Biochemist: The target is a CheW-like domain-containing protein from Verrucomicrobiota: MLFLVFQVGADRYALEAARVIEVLAMVELHKIAGAPVGTAGEFVYRGEPVPVLDLCLLTLGRASNLRLSTRVILLRHEPQPGVLKPLGLIAEHATELAQKSLGEFTSVGDGLVAPDPRGRLRLLQLDKLLTPELRDLLAVYYFTQTLETDAV

The starting nanobody, numbered sequentially, is: EVQLVESGGGLVQPGGSLRLSCAASGRTSMKLFLGWYRQAPGKGRELVAGINGEGGRTGYADSVKGRFTISRDNAKNTLYLQMNSLRPEDTAVYYCAFFVRRDKEGVYISQFYWGQGTLVTVSS

Computed backbone of the complex, before any changes:
Amino acid sequence: MLFLVFQVGADRYALEAARVIEVLAMVELHKIAGAPVGTAGEFVYRGEPVPVLDLCLLTLGRASNLRLSTRVILLRHEPQPGVLKPLGLIAEHATELAQKSLGEFTSVGDGLVAPDPRGRLRLLQLDKLLTPELRDLLAVYYFTQTLETDAV
Amino acid sequence: EVQLVESGGGLVQPGGSLRLSCAASGRTSMKLFLGWYRQAPGKGRELVAGINGEGGRTGYADSVKGRFTISRDNAKNTLYLQMNSLRPEDTAVYYCAFFVRRDKEGVYISQFYWGQGTLVTVSS
Repeated sequence: MLFLVFQVGADRYALEAARVIEVLAMVELHKIAGAPVGTAGEFVYRGEPVPVLDLCLLTLGRASNLRLSTRVILLRHEPQPGVLKPLGLIAEHATELAQKSLGEFTSVGDGLVAPDPRGRLRLLQLDKLLTPELRDLLAVYYFTQTLETDAV
Repeated sequence: EVQLVESGGGLVQPGGSLRLSCAASGRTSMKLFLGWYRQAPGKGRELVAGINGEGGRTGYADSVKGRFTISRDNAKNTLYLQMNSLRPEDTAVYYCAFFVRRDKEGVYISQFYWGQGTLVTVSS
């Protein structure tokens, strides 16, 4: 299967391409006041507001470097079974694809890692990066969207 | 800056009723989204009920539909949750949440706040 490859600091990460809606160049983000650490902001994608998290901030405690290869990975997030919502992730060097099987990823510490000719790949495990505070933000964010329409 | 203060929690017998209040202070907009969330011991926080800024649309968790009613009083900047036919599984800390999204001069501005919570215990 196809994986999108990106970096978080010195580590190479992989995300199933089937979960990716689109890889965007950095867009202007607007802050969400009161949002927890790890939130980069939000933007409007095809008429719909989308929250954006910063992978370096979540993993390393520092903001991502804004380079030409830095991207917003727009993915299908599943906050509840059967419910799909867009979520943006800022990722460095998000310009490479890799062909792998999920079976190539094996446990190393608390992560899943696969060998690769260009350096080992760590499987992105978004569930392990989301703090309770971020889960609360996303829950409110998405539910608010269900109440923004006045149409009957 | 917005501050949210919940009140009205307490101990109640099964089948009883409570009314929770959430007072919002500071600079607020009447076009705000307001909601109630709850957290039982050892569980994650879950949605209970929400109401849009104008009060025309509401949403409820399936577990509380028909028993709980969310409302707001814009003159008092207060959100309410009327809880009827309470059950032991409704035992939790109840939080109000405040989320507003507005377009100001083409700039998208969102705000997100939680209250400190109020404990509801439903027990014999």

Structural biologist: All structures and binding effects here are computed, not measured.

Biochemist: Are G to P at position 59 and F to D at position 112 likely to hurt the interaction?

Structural biologist: Yes, they likely hurt it. Neither the start nor this mutant has a reliable pose, so contacts can't explain these CDR2 and CDR3 changes. The start remains the running best.

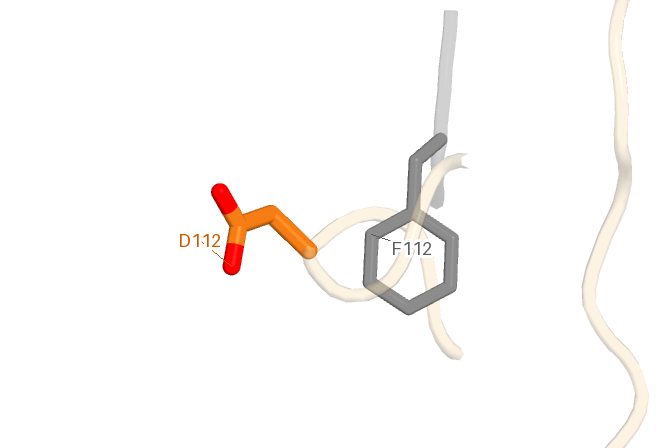
F to D at position 112, old binder overlaid on the new pose, with the old side chain gray, the new orange, and no target residue (otherwise blue) near enough to draw. Only one of the repeated predictions is pictured each time, with dashes for its possible hydrogen bonds; the description keeps to bonds found in a majority of the models.

Biochemist: Would dropping N to R at position 52 with S to T at position 110 mean missing a better binder?

Structural biologist: No, drop it; predicted binding declines. This CDR2 and CDR3 pair also leaves the placement uncertain, with no contacts to interpret.

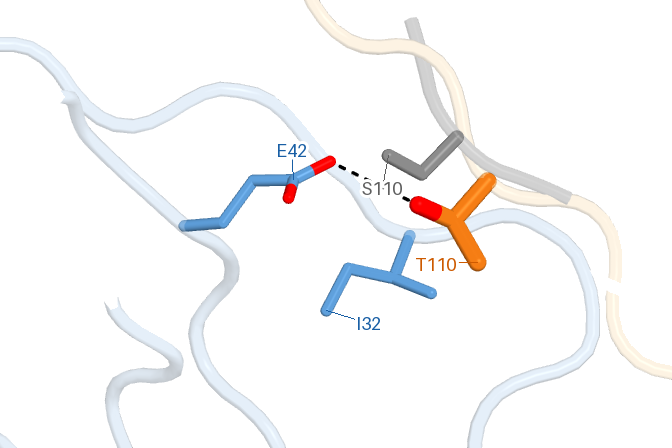
S to T at position 110, with target I32 and E42.

Biochemist: Do F to L at position 99 and Q to E at position 111 improve affinity over the running best?

Structural biologist: Yes, predicted affinity is better, and both carry forward. A credible pose appears, with CDR3's L99 against target Y141 and T144, and its E111 against target A33. Leucine may fit that helical surface better than a bulky ring, but either change could be responsible.

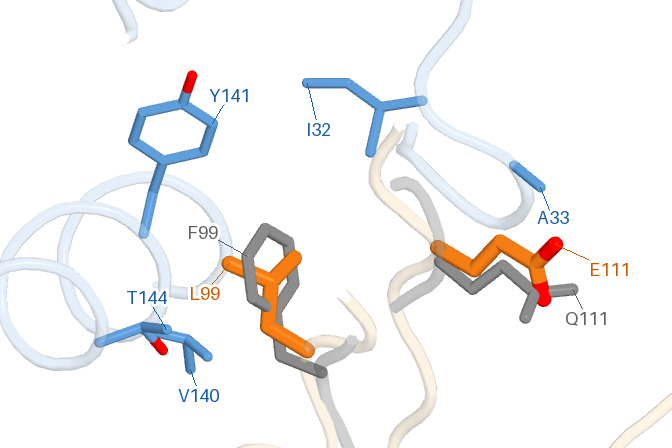
F to L at position 99 and Q to E at position 111, with target I32, A33, V140, Y141 and T144.

Biochemist: Choose a label for F to D at position 33 with R to M at position 57: beneficial, detrimental or neutral.

Structural biologist: Strongly detrimental, by prediction. CDR1's F33 rests on target T144, L147 and E148, while CDR2's R57 hydrogen-bonds to that glutamate's backbone. The mutant has no dependable pose. Aspartate may repel the glutamate, and methionine's side chain can't donate the hydrogen bond.

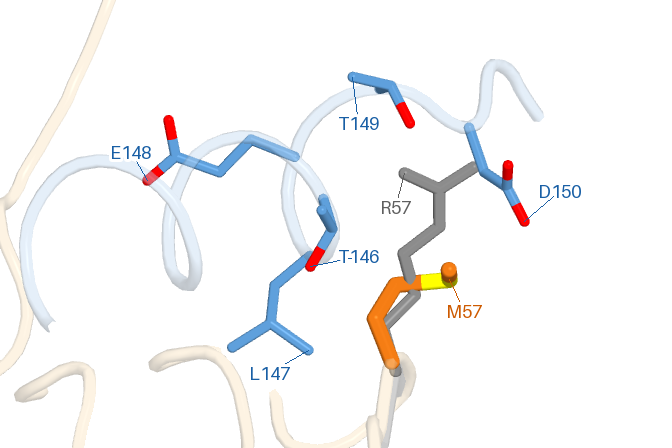
R to M at position 57, with target T146 through D150.

Biochemist: Is N to S at position 52 with R to F at position 101 a gain, a loss or neutral?

Structural biologist: A large predicted loss. Binder N52 touches target L147, and CDR3's R101 lies on target P49 and forms a salt bridge with target E148. The mutant can't be placed reliably, plausibly in part because phenylalanine has no charge to offer.

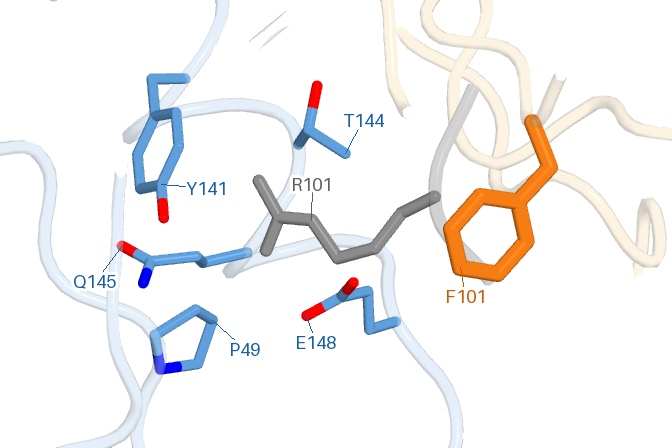
R to F at position 101, overlaid on the earlier pose, with target P49, Y141, T144, Q145 and E148.

Biochemist: How would L to A at position 99 and S to D at position 110 change the interaction?

Structural biologist: They should weaken it greatly, leaving no convincing pose. Binder S110 sits against target I32 and hydrogen-bonds to target E42 and the A33 backbone. Aspartate would put like charges together there, while alanine probably can't reach target Y141 and T144 as leucine does.

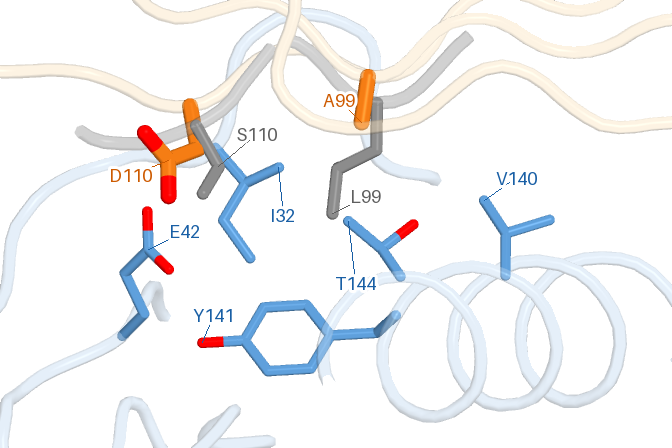
S to D at position 110 and L to A at position 99, overlaid on the earlier pose, with target I32, E42, V140, Y141 and T144.

Biochemist: Are N to T at position 52 and L to N at position 99 likely to hurt?

Structural biologist: Yes, badly, according to the prediction. Binder N52's contact with target L147 and L99's with target Y141 and T144 give way to an uncertain pose. Asparagine is about leucine's size but polar, so position 99 may need hydrophobicity, though the threonine could also matter.

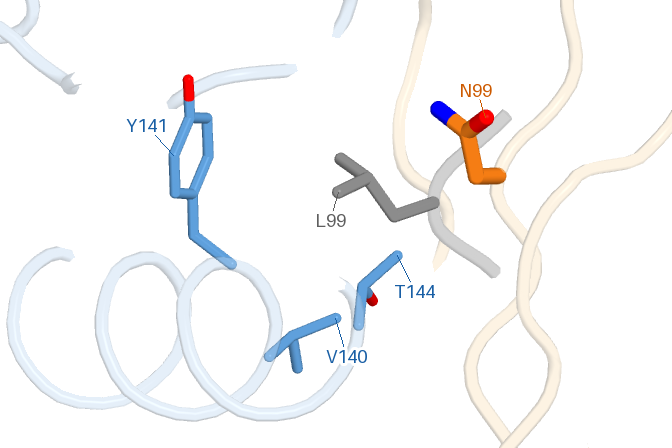
L to N at position 99, overlaid on the earlier pose, with target V140, Y141 and T144.

Biochemist: If I skip Y to N at position 108 with F to L at position 112, do I miss a better binder?

Structural biologist: Yes, keep it; it's predicted to bind better and becomes the running best. In CDR3, Y108 lies on target V44 and P49, whereas N108 only grazes target H30 and E42. Binder L112 keeps phenylalanine's backbone hydrogen bond to target A33 and its packing on target L137 and V140, but loses target G34. The contacts don't explain the improvement.

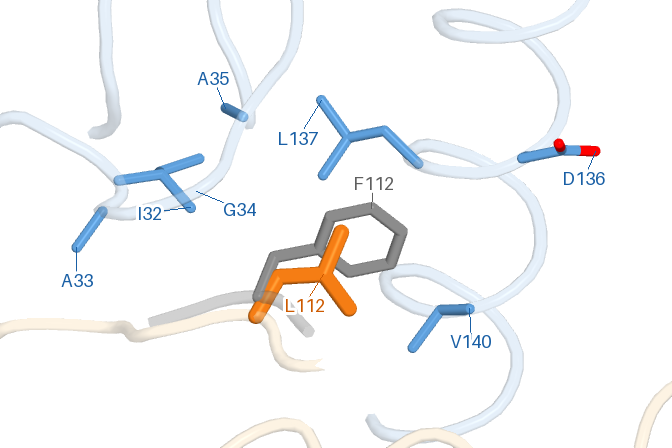
F to L at position 112, with target I32 through A35, D136, L137 and V140.

Biochemist: Do F to T at position 33 and V to E at position 107 give better affinity than the running best?

Structural biologist: Yes, better modelled affinity, so both stay. Binder T33 keeps the ring's contacts with target T144, L147 and E148, and adds a hydrogen bond to that glutamate, which may help. CDR3's V107 touches target H30, but E107 has no steady partner. Other contacts rearrange too: binder R101 gains a hydrogen bond to target Y141, while binder R57 loses one to target D150's backbone.

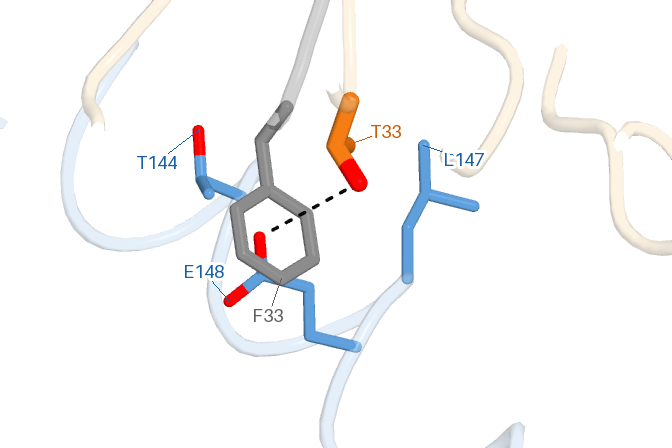
F to T at position 33, with target T144, L147 and E148.

Biochemist: Beneficial, detrimental or neutral: G to A at position 50 with L to I at position 112?

Structural biologist: Very detrimental in the prediction, with no trustworthy pose. CDR2's G50 skims target F143 and L147, where a methyl might crowd. Isoleucine branches nearer the backbone than leucine and might disturb binder 112's hydrogen bond to target A33. The effects can't be separated.

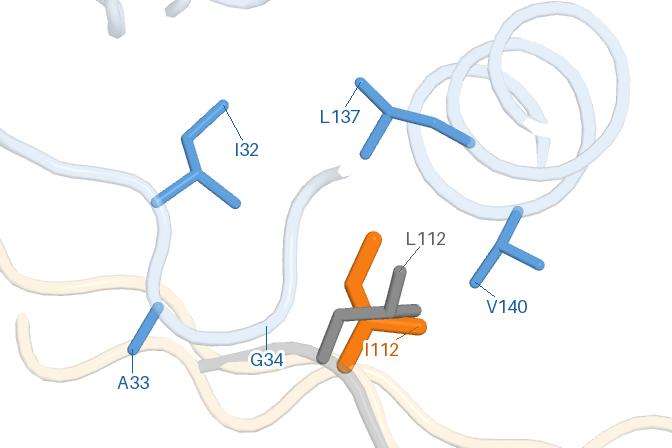
L to I at position 112, with target I32, A33, G34, L137 and V140.

Biochemist: Label R to L at position 101 with S to F at position 110 as gain, loss or neutral.

Structural biologist: Loss, and a large one as computed. Binder R101 now forms salt bridges with target E42 and E148, and binder S110 hydrogen-bonds to target E42 and the K31 and A33 backbone. The mutant has no clear pose, probably because hydrophobic side chains leave those acids unpartnered.

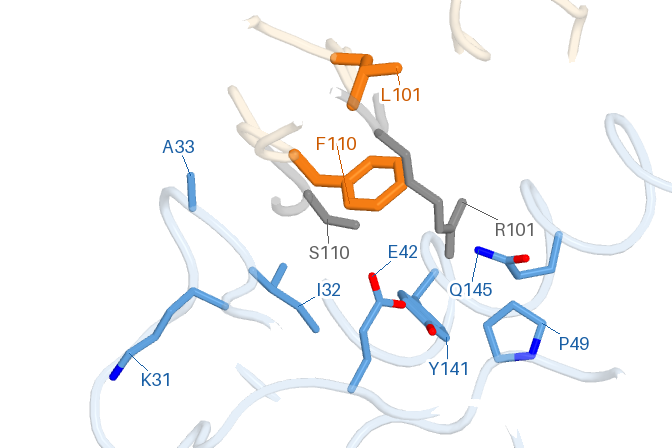
S to F at position 110 and R to L at position 101, with target K31, I32, A33, E42, P49, Y141 and Q145.

Biochemist: What would G to N at position 50 and R to L at position 101 do to the interaction?

Structural biologist: They're expected to weaken it sharply. The pose shifts, and binder N50, unlike glycine, packs on target F143 and hydrogen-bonds to target Y142's backbone. But binder L101 merely brushes target H30, the salt bridges vanish, and binder T33 loses its hydrogen bond to target E148. The new contacts apparently don't compensate.

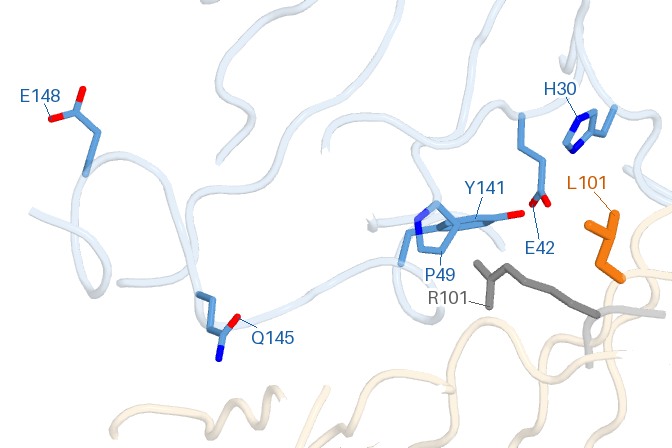
R to L at position 101, with target H30, E42, P49, Y141, Q145 and E148.

Biochemist: On this running best, are N to R at position 52 and S to T at position 110 likely to hurt?

Structural biologist: Yes, they likely do. Binder T110 preserves serine's hydrogen bonds. Binder R52 trades a light touch on target L147 for packing on target F143 and a salt bridge with target E48. The pose moves, taking binder T33 off target L147 and E148, which may outweigh the new bridge.

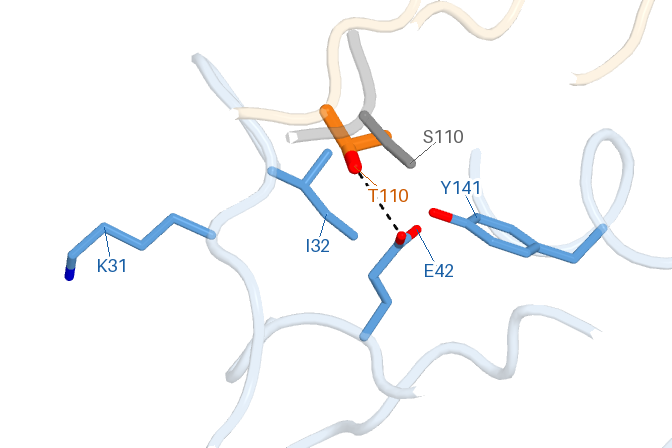
S to T at position 110, with target K31, I32, E42 and Y141.

Biochemist: Would leaving out R to L at position 101 with E to I at position 111 cost me a better binder?

Structural biologist: No, predicted binding falls steeply. Binder R101's salt bridges and E111's contact with target A33 give way to an unreliable pose. Every mutant so far lacking that arginine fares badly, suggesting its charge matters, although it never changes alone.

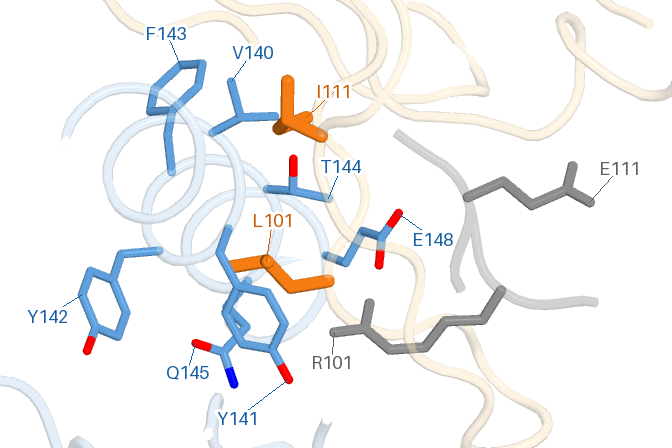
R to L at position 101 and E to I at position 111, overlaid on the earlier pose, with target V140 through Q145 and E148.

Biochemist: Do N to R at position 52 and G to N at position 106 beat the running best's affinity?

Structural biologist: No, predicted affinity is much poorer. CDR3 position 106 has no stable target contact either way. Binder R52 again leaves target L147 for target E48, now also touching target T144, and binder T33 again loses target L147 and E148. The repetition suggests arginine here displaces useful contacts.

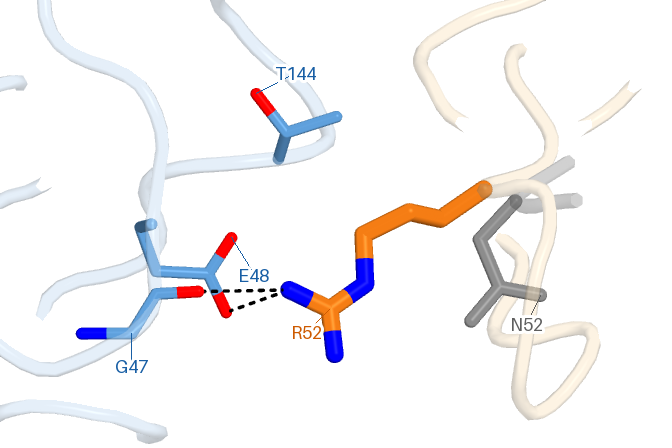
N to R at position 52, old binder overlaid on the new pose, with target G47, E48 and T144.

Biochemist: Which label fits F to T at position 98 with L to I at position 99: beneficial, detrimental or neutral?

Structural biologist: Strongly beneficial, as predicted, and both carry forward. CDR3's T98, like the phenylalanine, only grazes the target. Binder I99 adds target V140 to leucine's contact with Y141, and binder A97 also reaches target V140. Snugger hydrophobic packing may be the reason, even though binder R57 loses a salt bridge with target D150. Neither change is tested alone.

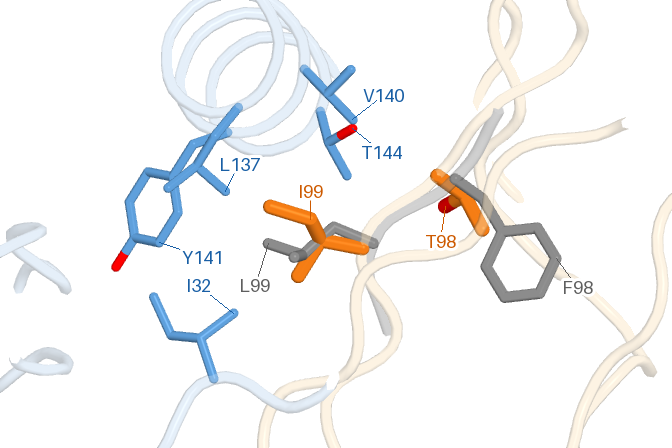
L to I at position 99 and F to T at position 98, with target I32, L137, V140, Y141 and T144.

Biochemist: Gain, loss or neutral for R to K at position 57 with I to R at position 109?

Structural biologist: Neutral by prediction, so the running best stands. Binder K57 retains arginine's hydrogen bond to target T146's backbone and its packing on target L147, losing only target D150. Either long, basic donor seems adequate. CDR3 position 109 stays peripheral, brushing target K31 before and E42 after.

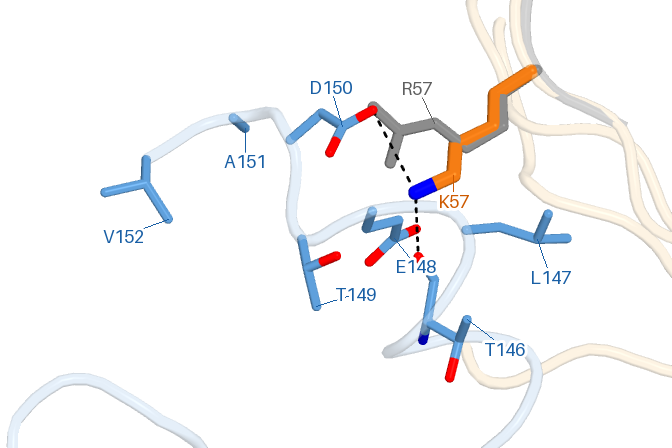
R to K at position 57, with target T146 through V152.

Biochemist: How would I to F at position 51 and R to P at position 57 affect the interaction?

Structural biologist: They should weaken it greatly. In CDR2, I51 grazes target L147 and R57 holds target T146, L147 and D150, but neither replacement keeps a steady contact. The pose shifts, and binder T33 loses target L147 and E148. Proline can't donate a hydrogen bond and may distort the loop, though phenylalanine could contribute.

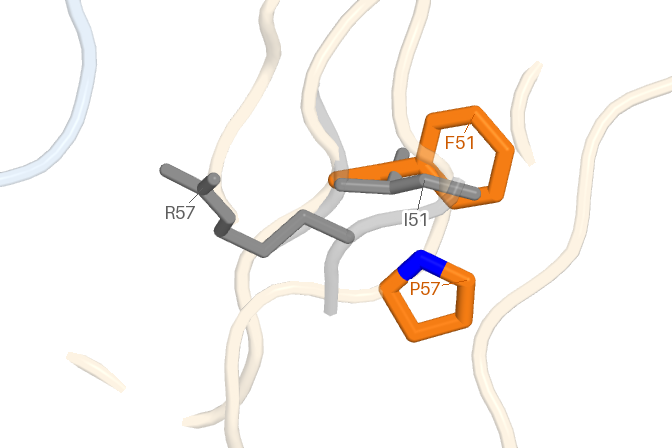
R to P at position 57 and I to F at position 51, old binder overlaid on the new pose, with no target residue near enough to draw.

Biochemist: Which design is best overall?

Structural biologist: The one carrying T33, T98, I99, E107, N108, E111 and L112. It has a confident modelled interface and is predicted to bind far better than the start: EVQLVESGGGLVQPGGSLRLSCAASGRTSMKLTLGWYRQAPGKGRELVAGINGEGGRTGYADSVKGRFTISRDNAKNTLYLQMNSLRPEDTAVYYCATIVRRDKEGENISELYWGQGTLVTVSS

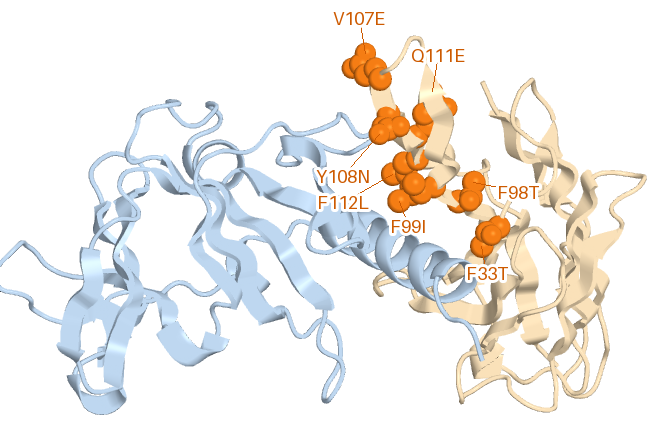
The final complex, target pale blue and binder pale orange, with side chains that differ from the start as orange spheres.

Biochemist: What does this target want from a binder?

Structural biologist: The predictions favor hydrophobic packing along its helical surface, bordered by polar partners. Around target V140, they favor isoleucine at binder 99 and leucine at 112, alongside binder A97 and framework Y37 and W114. Framework L47 covers target F143, and framework R45 pairs with target D136.

Target E42 seems to want arginine at binder 101 and serine at 110, while the backbones of binder 110 and 112 hydrogen-bond to target A33. Around target T146 to E148, the predictions favor threonine at binder 33, asparagine at 52, glycine at 50, and arginine or lysine at 57.

Since changes come in pairs, the warnings are inferences. The predictions disfavor acids at binder 33 or 110, hydrophobic replacements at 101, tiny or polar residues at 99, aspartate or isoleucine at 112, methionine or proline at 57, and new contacts that pull binder T33 away from target L147 and E148.